Antibody Fv variants against a Bacillota transcriptional repressor

The target is a transcriptional repressor from Bacillota.

Target sequence: MDKNLLLYKKLIKNKGYEFTIQKRILLLEMINANTHLSVKQIYERIKDKNIGLATVYRSLKIFGELGIVKKINVDNINYYEIKIFSGKPLHVHFKCDKCNSIIDVDNLEQDLSYIKLNKKIEEKNDVEIYDVDIMLKGLCSKCKGG

Starting Fv, with heavy chain (HC) and light chain (LC) each numbered sequentially: VH: QVQLQESGPGLVKPSETLSLTCTVSGFTVNDEVWHWVRQAPGKGLEWLGVILGPEFLRYNTPFTSRLTISVDTSKNQFSLKLSSVTAADTAVYYCARDYETYFDHWGQGTLVTVSS VL: EIVLTQSPDFQSVTPKEKVTITCRASQSIGTNLHWYQQKPDQSPKLLIKHASTLESGIPSRFSGSGSGTDFTLTINSLEAEDAATYYCQQISNSRATFGQGTKLEIK

The two are predicted to dock like this:
């Protein structure tokens, strides 16, 4: 059993929601995708699992409320991505101020360095960190030359 | 308090465009999945299409060439346009919210008659 | 497209009797089958969701059962106010379909 899936199940049940098979399927698909996906993209990946569009969207709203996913709005479209918990790689996003593109800029060495920092913060402050959001802003390589 | 209310002209001439609006209160229109359903007099329920904001749109196959469903976030409304109508399009038109594959909220319905 | 076929199309029933209405799907839809009641000049009203779950505020004389392709709505001890048309409904691939309806009248 994925340790993060057990944590998500506990979070969902503690808030009074049912941990349905539809929520489990949706969480596993988002974990395996390991990137940001729109509602349409998520639905198309799991529509063969007999899960309705409204069920997908409502589950995503619950996951956002509970901090399980991050919602990013780009050009009036919502994108969703699994949040990082202790022991998982960090996702660092970069937004270009000129063209508004959003790109993932993380790599394994950066993610490992952050995990070490995260553990130090948890130990020194006696806290549990289960959400980190890093958005870098600047100019991408194409817009930087302009 | 949740309310859905259809509005539009009750009479439309053949070959013209039927245009209806569903006004939504108690929900944000872009945050829910909306359907249009109609019912000809004395007949059953017929599904027309579904919309989720600008992200997802699907029409029932017989209507794909004539039907347009859209959302107006500034008015918290969604709309239906059906072009080239005939008498066969005379029906009560309902808007409805899709919660988990079922419709938990329905508008009151509005009768549209297609007649010269 | 998933076709829902209801039976019977029409039934005239005596108060206090048990009424059974069936809905058959052309393909398996799991338990994603829902039941509605519609009285003349009214919108459909949700009775049963997900085959067997009673909607809040609906009398306990209504019940539903089934899974896969075969589903049943039961009205135990029919009351006069239950005279209406009943529809089953499903959504697959974001496409909804309804059964043709079953009209119940009171003798």

Every structure and binding outcome here comes from prediction, and none has been measured.

The first candidate carries LC N93->S and ranks lower than the starting design. The asparagine, in CDR-L3, only grazes target Y43 and K47, yet with serine the Fv cannot be placed reliably on the target. Such light contacts do not explain the loss. The starting design remains the current lead.

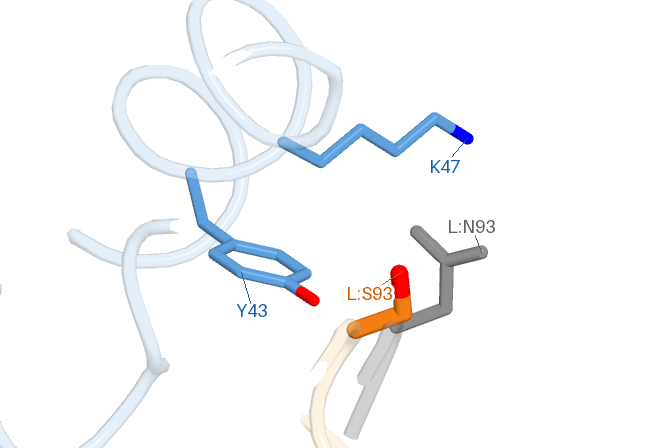
LC N93->S beside target Y43 and K47, with the old side chain in gray, the new one in orange and target residues in blue. In every panel, a dashed line is a polar contact in that particular model; a bond that most other predictions lack is treated as absent in the text.

With HC D31->R in CDR-H1, predicted binding is reduced. The aspartate hydrogen bonds to target Y57, whereas the arginine variant has no well-defined binding mode. This target helix also carries R58 and K61, so a long, positive side chain is probably a poor electrostatic match. The aspartate stays.

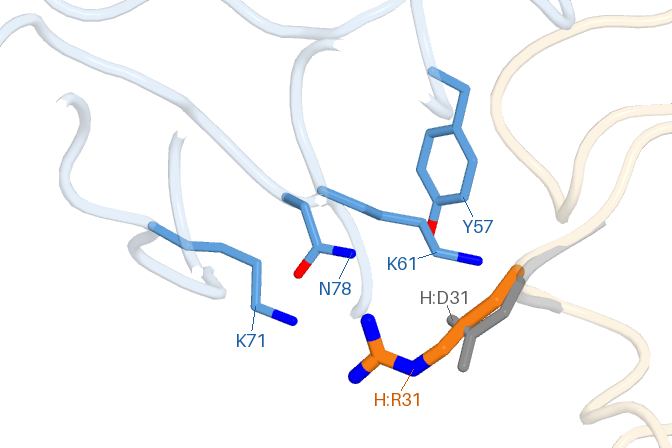
HC D31->R, overlaid on the earlier design's pose, with target Y57, K61, K71 and N78.

The CDR-H3 replacement HC Y99->G is computed to be unfavorable. The tyrosine lies against target R58 while its backbone hydrogen bonds to the same residue, and with glycine the docking becomes uncertain. Glycine leaves no side chain to meet the arginine and may also loosen the loop that presents the backbone. It is not carried forward.

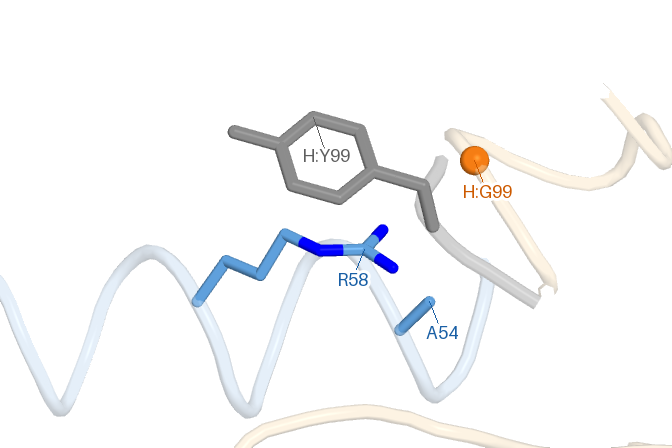
HC Y99->G with target A54 and R58.

Next door, HC E100->D ranks far higher than the current lead. The glutamate scarcely meets target T55, but the aspartate, one methylene shorter, hydrogen bonds to it. The shorter reach seems to put the carboxylate where the threonine can use it. Other contacts shift too: HC E55 trades a hydrogen bond to the backbone of target N78 for packing against that residue, and HC D98 loses its packing against target A54 and its backbone hydrogen bond to target R58. Despite those losses, this candidate becomes the current lead.

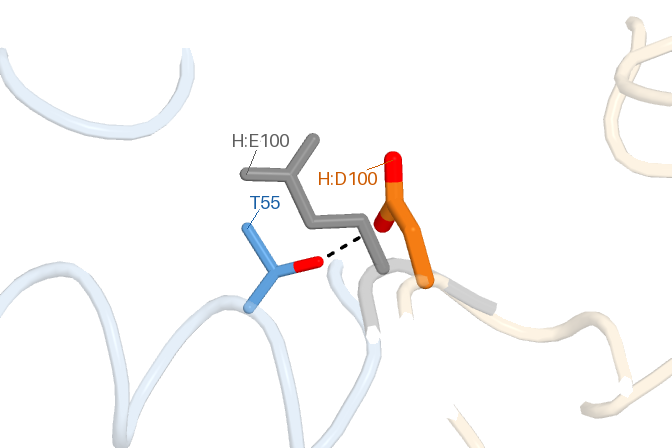
HC E100->D next to target T55.

The pair HC L52->Y + HC D100->T is predicted to be severely damaging. In the current lead, the CDR-H2 leucine rests against target L53 and Y57 and the aspartate bonds to target T55; the double variant yields no trustworthy complex. Tyrosine may crowd the leucine's site, and threonine removes the carboxylate, but the two effects cannot be separated. Neither replacement is kept.

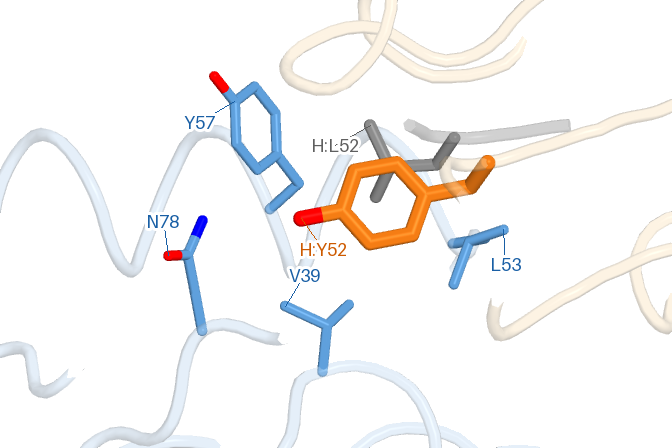
HC L52->Y among target V39, L53, Y57 and N78.

For LC S94->A in CDR-L3, the predicted effect is positive. Serine and alanine both sit against target Y43 and hydrogen bond to it through the binder backbone, so the contacts alone do not account for the gain. That bond needs no serine hydroxyl, and a plain methyl may suit the neighboring aromatic ring better. The alanine joins HC D100 in the current lead.

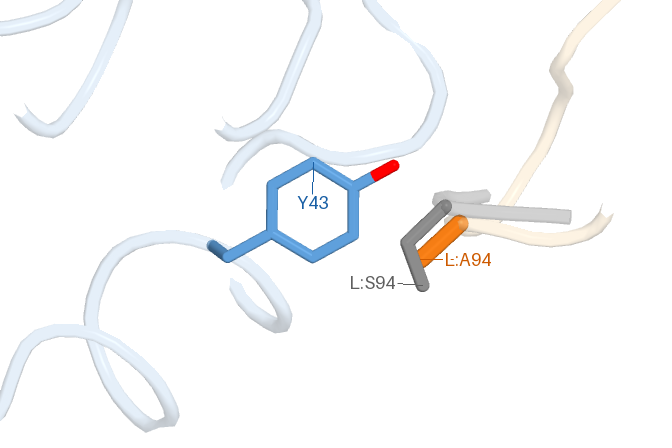
LC S94->A beside target Y43.

Back in CDR-H3, HC D98->I ranks far lower. By now the aspartate makes only glancing contact with target A54, but isoleucine leaves the Fv without a dependable placement. The direct contact is too slight to explain this; perhaps the aspartate supports a loop shape that a branched, hydrophobic residue disturbs. The current lead stands.

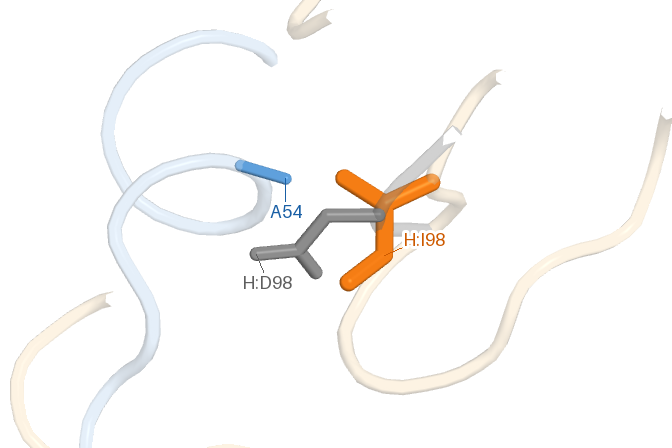
HC D98->I with target A54.

Predicted binding is sharply reduced by HC V33->L in CDR-H1. The valine nestles against target L53 and A54, and with leucine no convincing complex emerges. Both side chains are hydrophobic, so size and shape are the likely issue: there may be no room for leucine's extra reach so close to the target helix. Valine is retained.

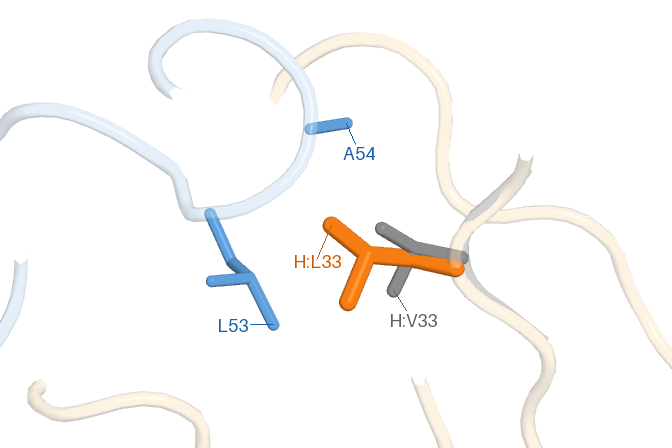
HC V33->L, superposed on the earlier design's pose, with target L53 and A54.

HC E55->F in CDR-H2 leaves predicted binding essentially unchanged. The glutamate contacts target V39 and N78 and hydrogen bonds to the latter, while phenylalanine lies against target Y57 and N78. New aromatic packing plausibly offsets the lost polar bond, suggesting that this position can be filled in more than one way. With no clear gain, the current lead keeps glutamate.

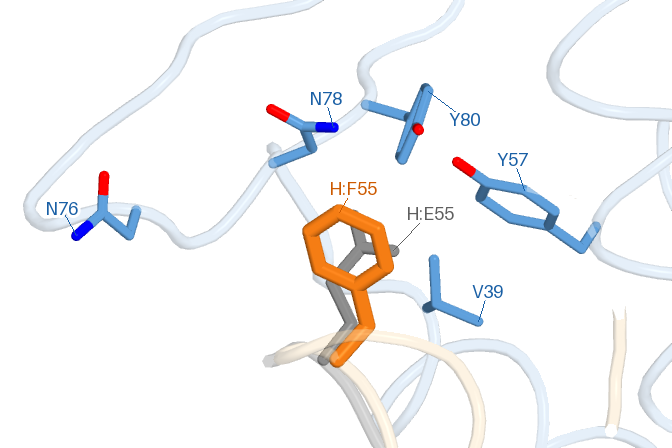
HC E55->F among target V39, Y57, N76, N78 and Y80.

Together, LC G30->F + LC A94->L are computed to be strongly unfavorable. The CDR-L1 glycine just brushes target N50, and the alanine provides the packing and backbone bond to target Y43. With both enlarged, the model cannot settle on a bound arrangement. Either side chain could be too bulky, or the loop could need glycine's backbone freedom, and this candidate cannot tell us which. Both small residues stay.

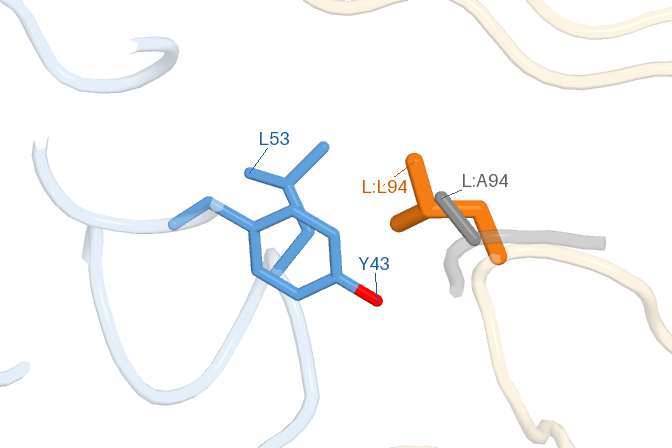
LC A94->L with target Y43 and L53.

The predicted effect of HC D100->N is negative. Asparagine is nearly the same size as aspartate and still hydrogen bonds to target T55. Elsewhere, LC N93 gains a backbone hydrogen bond to target Y43, and HC E55 loses its contact with target V39. Charge may matter here, through a stronger hydrogen bond or attraction to nearby target R58. Since glutamate also ranks below aspartate, the position appears to favor short reach and negative charge together, and aspartate is kept.

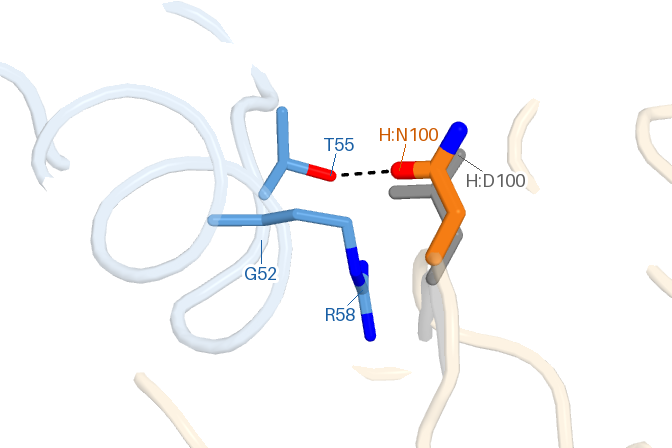
HC D100->N with target G52, T55 and R58.

A candidate with HC F56->V in CDR-H2 ranks much lower. The phenyl ring spans target K40, Y43 and L53, whereas valine reaches only L53. HC E55 also loses contact with target V39, although it regains its hydrogen bond to the backbone of target N78, and HC D98 recovers its contacts with target A54 and R58. These apparently cannot make up for a ring that bridges two target helices. The current lead holds.

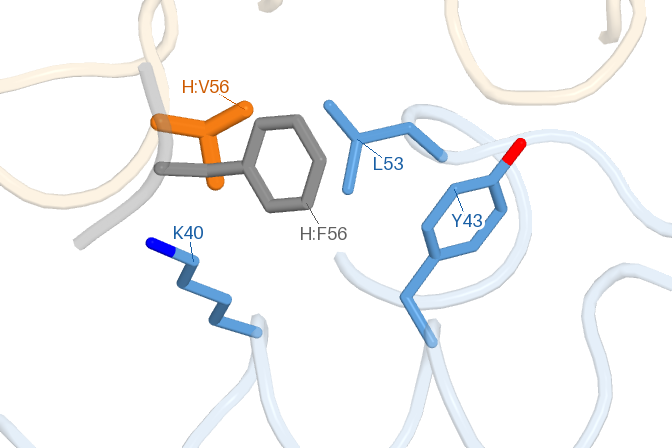
HC F56->V with target K40, Y43 and L53.

The combination HC P54->N + HC Y99->D is predicted to be advantageous. In CDR-H2, the proline simply leans on target N76, while asparagine hydrogen bonds to that loop residue's backbone. In CDR-H3, aspartate preserves the backbone hydrogen bond to target R58 and replaces tyrosine's packing with a salt bridge. HC E55 also picks up contact with target Y57. Set beside the glycine result, this suggests that HC position 99 benefits from a side chain that engages the arginine, aromatic or acidic. Neither replacement is tested alone, so the credit cannot be assigned; both enter the current lead.

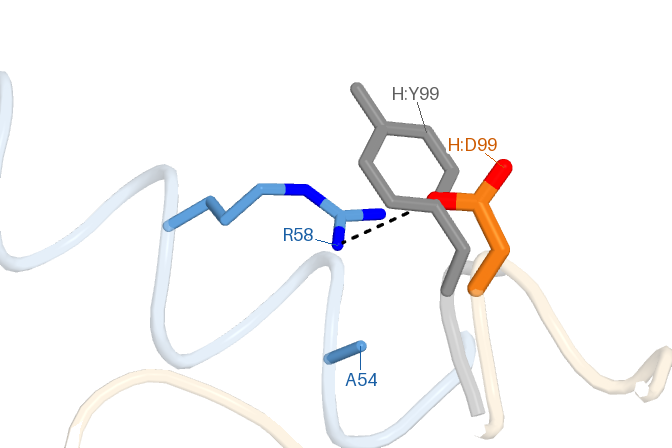
HC Y99->D with target A54 and R58.

HC F56->Y is predicted to be tolerated, ranking about level with the current lead. Tyrosine covers target K40, Y43 and L53 just as phenylalanine does. Given the valine result, the broad ring seems to be what counts, with the hydroxyl adding little. Phenylalanine stays.

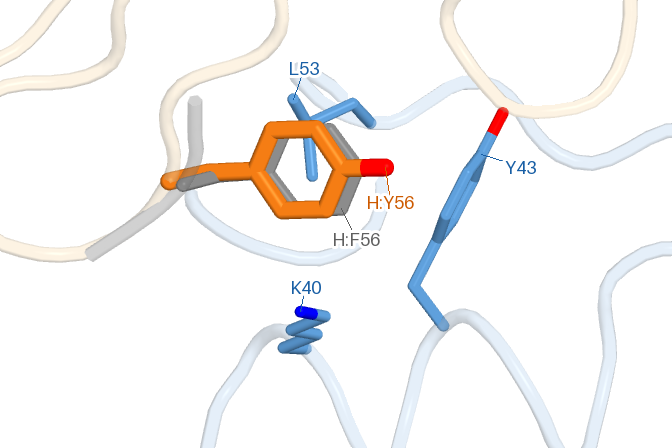
HC F56->Y with target K40, Y43 and L53.

The best design overall carries HC P54->N + HC Y99->D + HC E100->D + LC S94->A. It ranks far higher than the start, and its interface is modelled with confidence.

Final sequence: VH: QVQLQESGPGLVKPSETLSLTCTVSGFTVNDEVWHWVRQAPGKGLEWLGVILGNEFLRYNTPFTSRLTISVDTSKNQFSLKLSSVTAADTAVYYCARDDDTYFDHWGQGTLVTVSS VL: EIVLTQSPDFQSVTPKEKVTITCRASQSIGTNLHWYQQKPDQSPKLLIKHASTLESGIPSRFSGSGSGTDFTLTINSLEAEDAATYYCQQISNARATFGQGTKLEIK

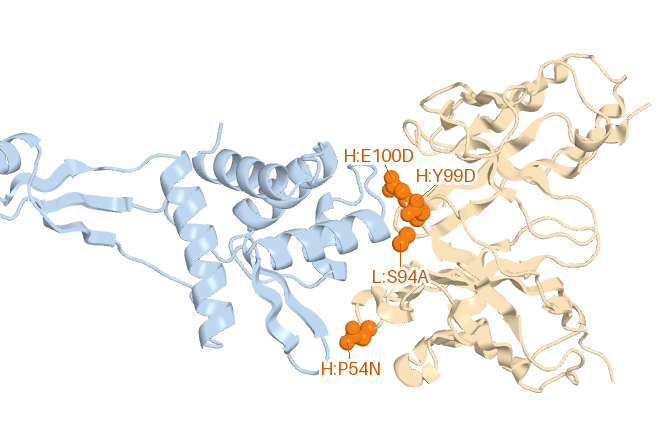
The whole final complex, with the target in pale blue, the binder in pale orange and side chains that differ from the start as orange spheres.

Against this target, the predictions favor acidic side chains along the helix bearing T55, R58 and K61. In the final model, HC D100 hydrogen bonds to target T55, HC D99 pairs with target R58, and HC D31 pairs with target K61. The evidence is cleanest at HC position 100, where aspartate outranks both its longer and its neutral relative. Alongside these acids, the predictions favor closely fitted hydrophobic residues around target L53: HC V33, HC L52, and either phenylalanine or tyrosine at HC position 56, reaching across to target K40 and Y43.

Around that core, a small residue at LC position 94, preferably alanine, meets target Y43. HC N54 and LC N32 hydrogen bond to the loop backbone at target N76 and N50, respectively, and HC R58 forms a salt bridge with target E44, though none of these three is varied alone. HC position 55 accepts glutamate or phenylalanine.

The predictions argue against arginine at HC position 31, leucine at HC 33, a small side chain at HC 56 and glycine at HC 99. Extra bulk at HC 52, LC 30 or LC 94 is also suspect, though seen only in paired replacements. They also favor keeping HC D98 and LC N93, where the replacements tried reduce predicted binding even though the original residues have little contact with the target.